The target is a bacterial protein of the tautomerase family, or possibly one domain of it.

Target sequence: MPDILVEVRGSWLEGKQSEFLDAVHRGVVEALATPADEPLARLIEHAAANYAIPHAAGDRFTRIEIVLFQGRSLEAKRDLYQAIVRNLEVFGVPPGDIKVVLIEIPSENVGFRGGKAACDVDLGYSLKV

Its site combines helices and loops. The helices present the acids E30, E75 and D79, the basic R26 and R86, and the nonpolar V29 and A31. The loops include A33 to D37 and the tail from D122 to V129.

The binder is a helical miniprotein of 63 residues, starting from this sequence: GEEEEYRFYLDLLRDLRKRDPGLFERTYRRVRAAAEEKKKDPDFRKKFRELYLFYETGEEAAQ

Each design is made from, and compared with, the best one so far, called the parent sequence. All structures and binding outcomes are computed predictions, not measurements.

## Design 1: F8Y and L12F

Binder helix 1 gains a hydroxyl through F8Y and an aromatic ring through L12F. The starting binder has no reliable placement on the target, so the old contacts are unknown. With these changes, the binder is predicted to track the parent sequence closely. Its placement stays uncertain, and neither change is kept.

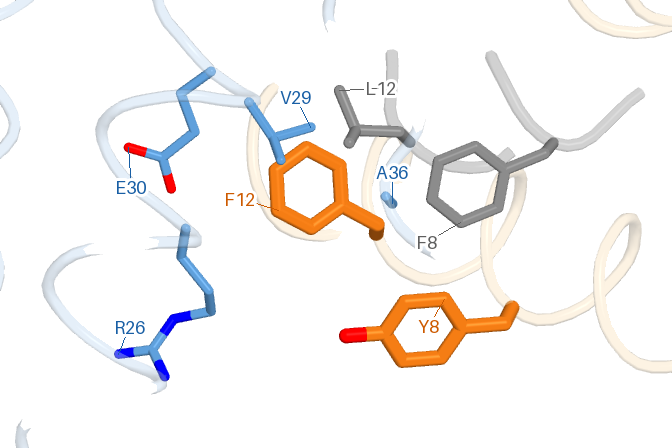
L12F and F8Y, with old side chains in gray, new ones in orange, and target R26, V29, E30 and A36 in blue. Throughout, dashed lines are the polar contacts of just the one model drawn; some don't hold up in repeat predictions, and the text doesn't count them.

## Design 2: L23I, R26T and A35G

L23I, R26T and A35G alter binder helix 2, where the old contacts are likewise unknown. Relative to the parent sequence, the set is likely detrimental to binding, and it is dropped. No dependable contacts explain this, although glycine and β-branched residues tend to destabilize helices.

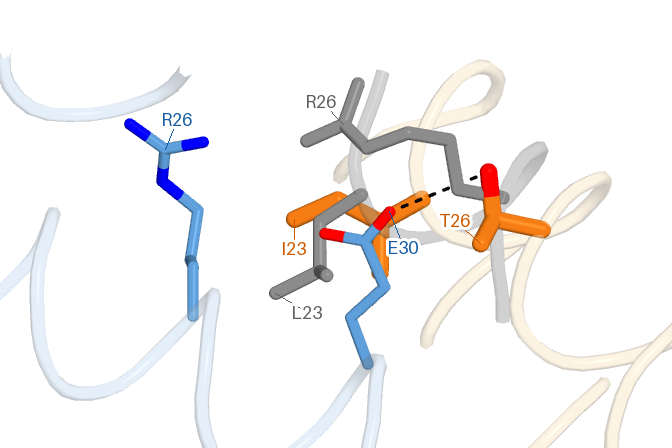
L23I and R26T near target R26 and E30, with the old binder overlaid on the new pose.

## Design 3: E50F and L51G

In helix 3 of the still unplaced binder, E50F trades an acid for a ring and L51G removes a side chain. According to the prediction, the pair makes the binder better at holding the target, and this becomes the parent sequence.

A defined complex now emerges, with binder F50 resting against target P35 and binder G51 grazing target A33. Aromatic rings pair well with proline, which may explain the gain, but neither change is tested alone.

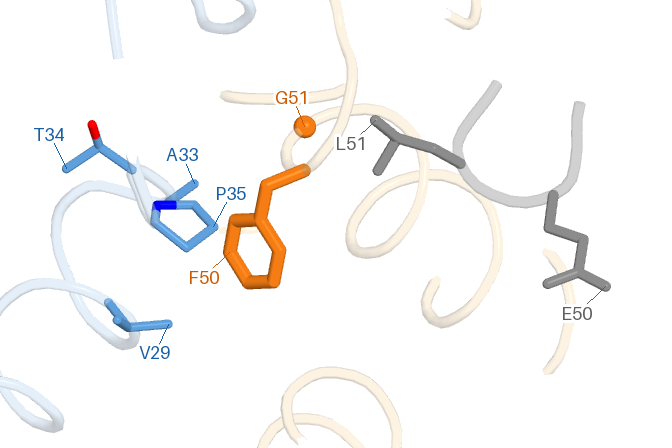
E50F and L51G near target V29, A33, T34 and P35, with the old binder overlaid on the new pose.

## Design 4: R26K, R30E and R49Y

R26K, R30E and R49Y replace binder arginines. In helix 2, R26 forms a salt bridge with target D79, while R30 pairs with target E75 and D79, hydrogen-bonds to the A31 backbone and lies against A76 and V129. In helix 3, the R49 backbone bonds to that of target G124.

In the model, these changes seem to hurt binding badly, and they are discarded. The binder loses its defined position, plausibly because a glutamate now faces the acids that its R30 complemented.

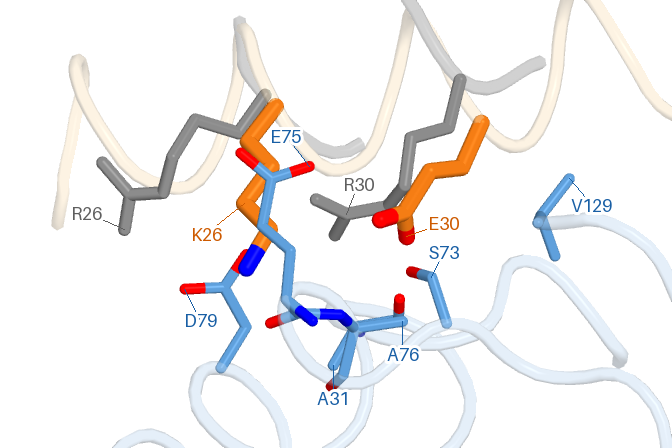
R30E and R26K overlaid on the earlier pose, near target A31, E75, D79 and V129.

## Design 5: E5M, Y9R and R19H

E5M, Y9R and R19H fall in binder helix 1. E5 sits near the like-charged target D37, Y9 lies against target H25, V29 and P35, and R19 pairs with target E30. Predicted binding deteriorates sharply versus the parent sequence, which stands. No clear placement remains. Losing aromatic packing and a salt bridge may outweigh any relief of repulsion.

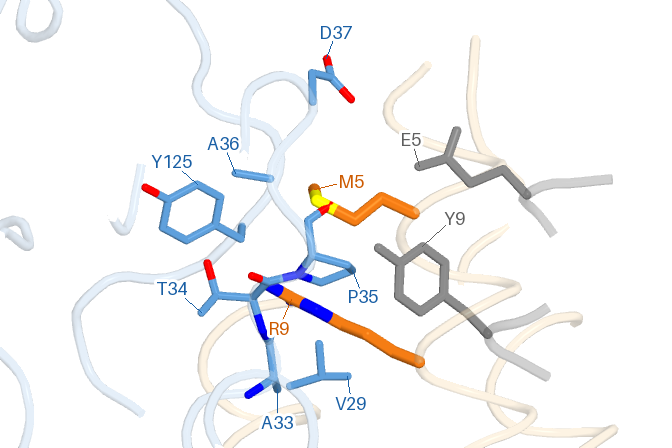
Y9R and E5M overlaid on the earlier pose, near target V29, P35 and D37.

## Design 6: L12F, R45K and F48Y

L12F returns, now with R45K and F48Y in the binder loop before helix 3. L12 touches target R26 and V29, R45 has no steady partner, and F48 lies against target Y125 and S126. With all three changes included, the binder is expected to outbind the parent sequence by a wide margin, and all are carried forward.

Binder F12 keeps the leucine's contacts and also reaches target E30. Y48 shifts to target G124 and L127, while K45 stays free. Elsewhere, binder Y9 leaves target V29 and gains a hydrogen bond to the A36 backbone, and contacts along the target's tail rearrange. The larger ring may cover the target helix better once the binder is seated, but the gain cannot be assigned to one change.

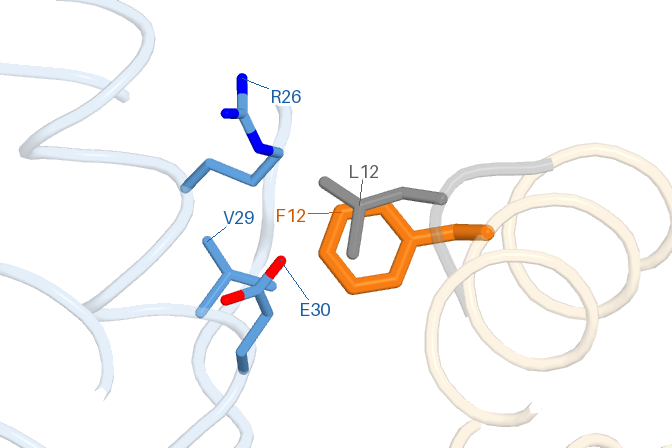
L12F beside target R26, V29 and E30.

## Design 7: T27N, R30Y and K47L

T27N, R30Y and K47L replace binder residues that hydrogen-bond to the target backbone at E30, A31 and Y125, respectively, K47 doing so through its own backbone. The set is likely very detrimental to binding relative to the parent sequence, and it is not kept. The complex becomes uncertain, perhaps because tyrosine cannot supply the charge that matches target E75 and D79.

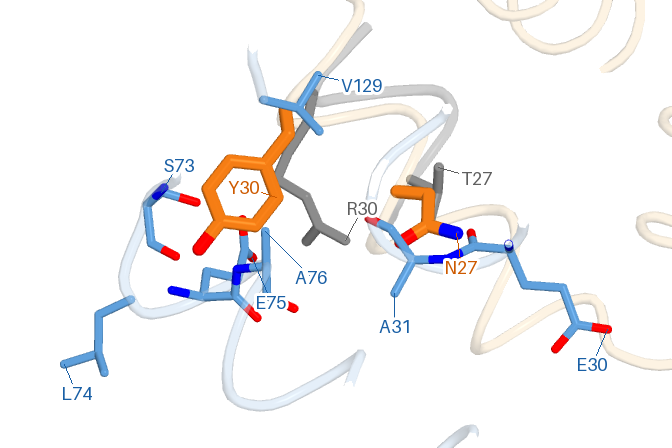
R30Y and T27N overlaid on the earlier pose, near target E30, A31, E75 and V129.

## Design 8: Y48K and F54M

Y48K and F54M remove binder rings: loop residue Y48 touches target G124 and L127, and F54 in helix 3 covers target A33. The prediction has the binder much worse at holding the target, so both rings stay.

Binder M54 still meets target A33, but K48 finds no lasting partner. Binder A34 and F50 also lose target L127 and S126, although G51 gains a backbone bond to target G124. A ring at position 48 may help hold the target's tail in place.

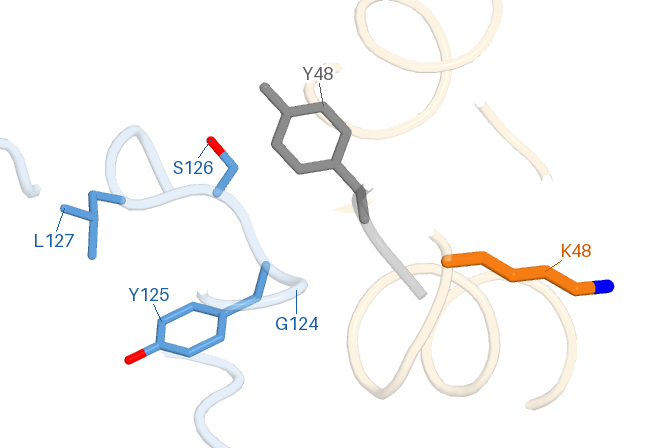
Y48K beside target G124, Y125, S126 and L127.

## Design 9: R19K and T27W

R19K and T27W alter binder residues that hold target E30, R19 by a salt bridge and T27 by a hydrogen bond to its backbone. The pair seems to hurt modelled binding greatly and is set aside.

Binder K19 keeps the salt bridge but lies near target R86 as well as R26. W27 leans on target A31 and A33 without the hydrogen bond, and binder L23 loses target A31. Added repulsion and crowding by the indole could both contribute.

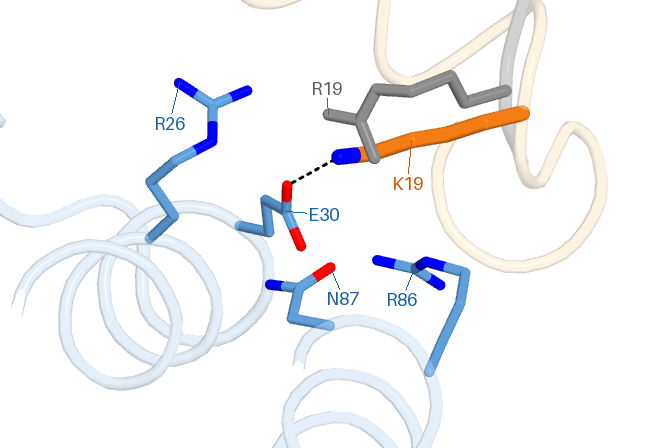
R19K among target R26, E30, R86 and N87.

## Design 10: R19K and R30I

R19K and R30I change the binder's salt-bridge partners for target E30 and for target E75 and D79. Computed binding falls far below that of the parent sequence, which is retained. The binder has no settled position, probably in part because isoleucine offers those acids neither charge nor hydrogen bonds.

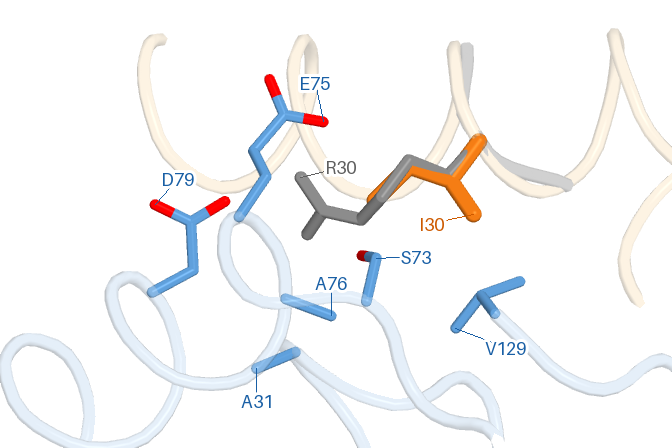
R30I overlaid on the earlier pose, near target A31, E75, D79 and V129.

## Design 11: D20E and R26H

D20E lengthens a binder loop acid paired with target R86, and R26H replaces a helix 2 arginine paired with target D79. As long as both are included, the binder is predicted to underperform the parent sequence severely, so neither is kept. Its placement is unreliable. Histidine, short and mostly neutral, is presumably a poor partner for the aspartate.

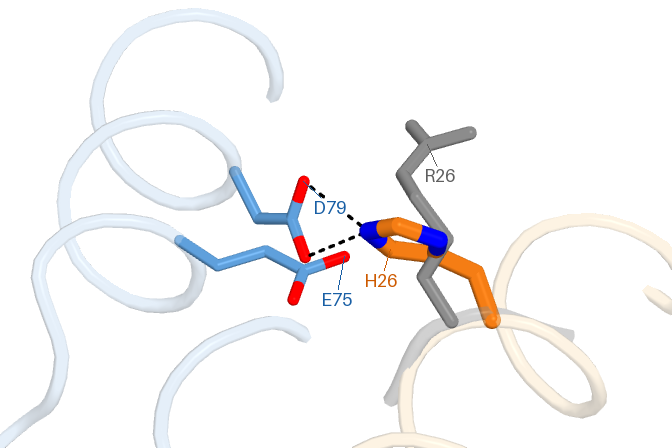
R26H beside target E75 and D79.

## Design 12: R26V and F50I

R26V and F50I introduce β-branched side chains. Binder R26 pairs with target D79, while F50 nestles among target T34, P35, Y125 and S126. Relative to the parent sequence, the pair is likely highly detrimental to binding, and it is dropped. No defined complex survives, which may reflect losing both a salt bridge and a ring that spans two target loops.

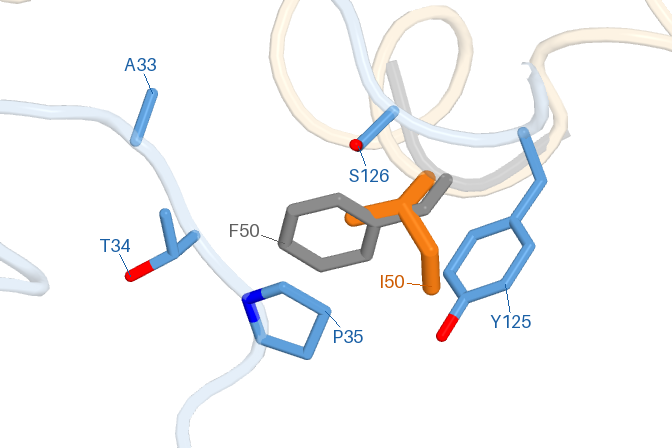
F50I overlaid on the earlier pose, near target T34, P35, Y125 and S126.

## Design 13: K47N, G51L and F54I

K47N, G51L and F54I alter binder helix 3 and the preceding loop. K47 and G51 make backbone hydrogen bonds with target Y125, and F54 touches target A33. According to the prediction, the binder becomes far worse at holding the target, and the parent sequence stands.

Binder I54 retains target A33, but N47 and L51 only brush target G124. Binder Y9 moves its hydrogen bond from target A36 to D37. A looser grip on the target's tail is a plausible cause.

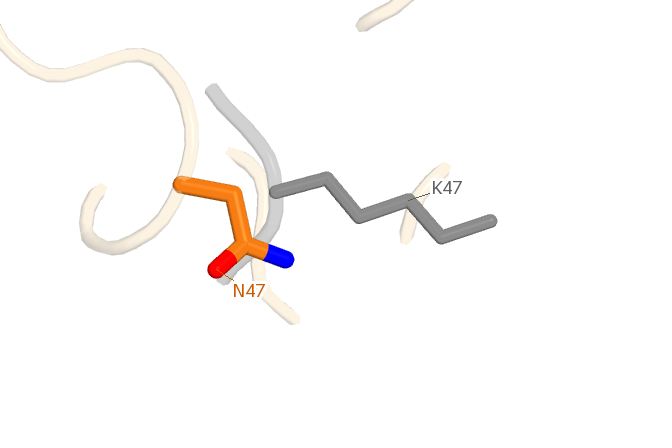
K47N with the old binder overlaid on the new pose and no target residue near enough to draw.

## Design 14: D20N and G51L

D20N neutralizes the binder acid paired with target R86, and G51L again replaces the glycine bonded to target Y125. Together they seem to help predicted binding, and this becomes the parent sequence.

Binder N20 still touches target R86, without the salt bridge. L51 rests on target S126, the backbones of binder K47, F50 and L51 bond to target G124, and packing against target L127 is lost. This rearranged pairing may account for the gain. Since G51L also appears in design 13, its value may depend on the accompanying changes, and D20N may contribute too.

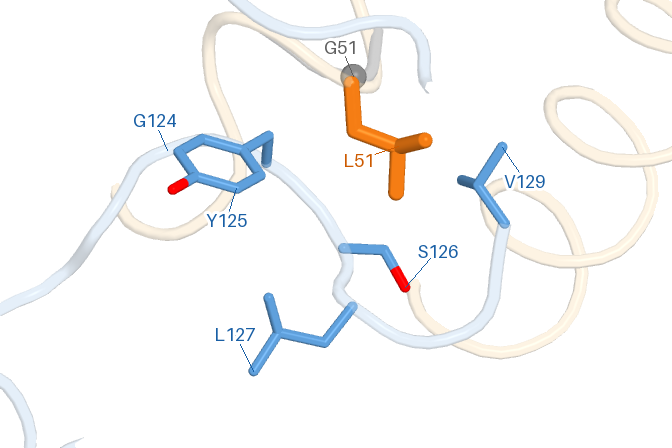
G51L beside target G124, Y125, S126, L127 and V129.

## Design 15: T27M and R30M

T27M and R30M put methionines in binder helix 2, where T27 bonds to the target E30 backbone and R30 bridges target E75 and D79. Modelled binding deteriorates steeply versus the parent sequence, and the changes are discarded. The binder is no longer clearly placed, suggesting that nonpolar reach cannot replace these polar bonds.

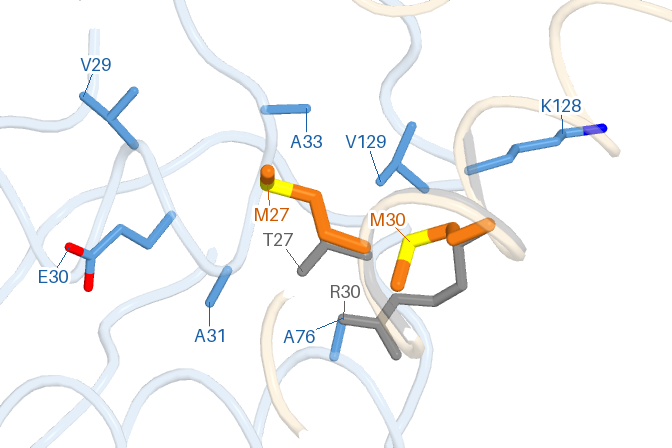
R30M and T27M overlaid on the earlier pose, near target E30, A31, A76 and V129.

## Design 16: R19I and L23V

R19I and L23V shorten two binder side chains. R19 pairs with target E30, and L23 in helix 2 fits among target E30, A31 and D79. With these changes, the binder is expected to fall far short of the parent sequence, which is kept. Its position becomes uncertain, possibly through loss of the salt bridge and the packing beside it.

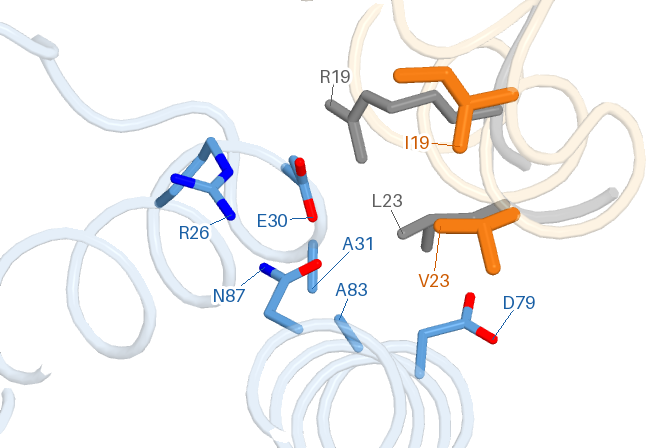
L23V and R19I overlaid on the earlier pose, near target R26, E30, A31 and D79.

## What the target wants from a binder

Design 14 is the best overall and is predicted to bind far better than the start. It carries L12F, D20N, R45K, F48Y and E50F, with position 51 back to its original leucine.

Final sequence: GEEEEYRFYLDFLRDLRKRNPGLFERTYRRVRAAAEEKKKDPDFKKKYRFLYLFYETGEEAAQ

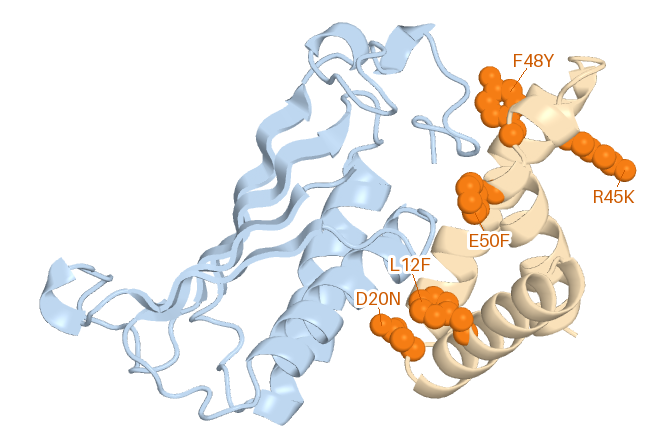
The final complex, with the target pale blue, the binder pale orange, and side chains that differ from the start as orange spheres.

The predictions favor arginines at binder positions 19, 26 and 30, facing target E30, D79 and the E75–D79 pair, respectively. Between them, binder L23 supplies packing and the small, polar T27 bonds to the target backbone.

Around this polar center, they favor aromatic binder residues: F8 and Y9 at target A36, F12 across target R26, V29 and E30, F50 on target P35, and F54 on target A33. The target's tail is held by backbone bonds from binder positions 47, 50 and 51, apparently helped by a ring at 48.

They disfavor replacing the three arginines, even with lysine where tried, enlarging binder residue 27, and exchanging interface rings for charged or β-branched side chains. Because every design combines changes, each preference at a single position remains an inference.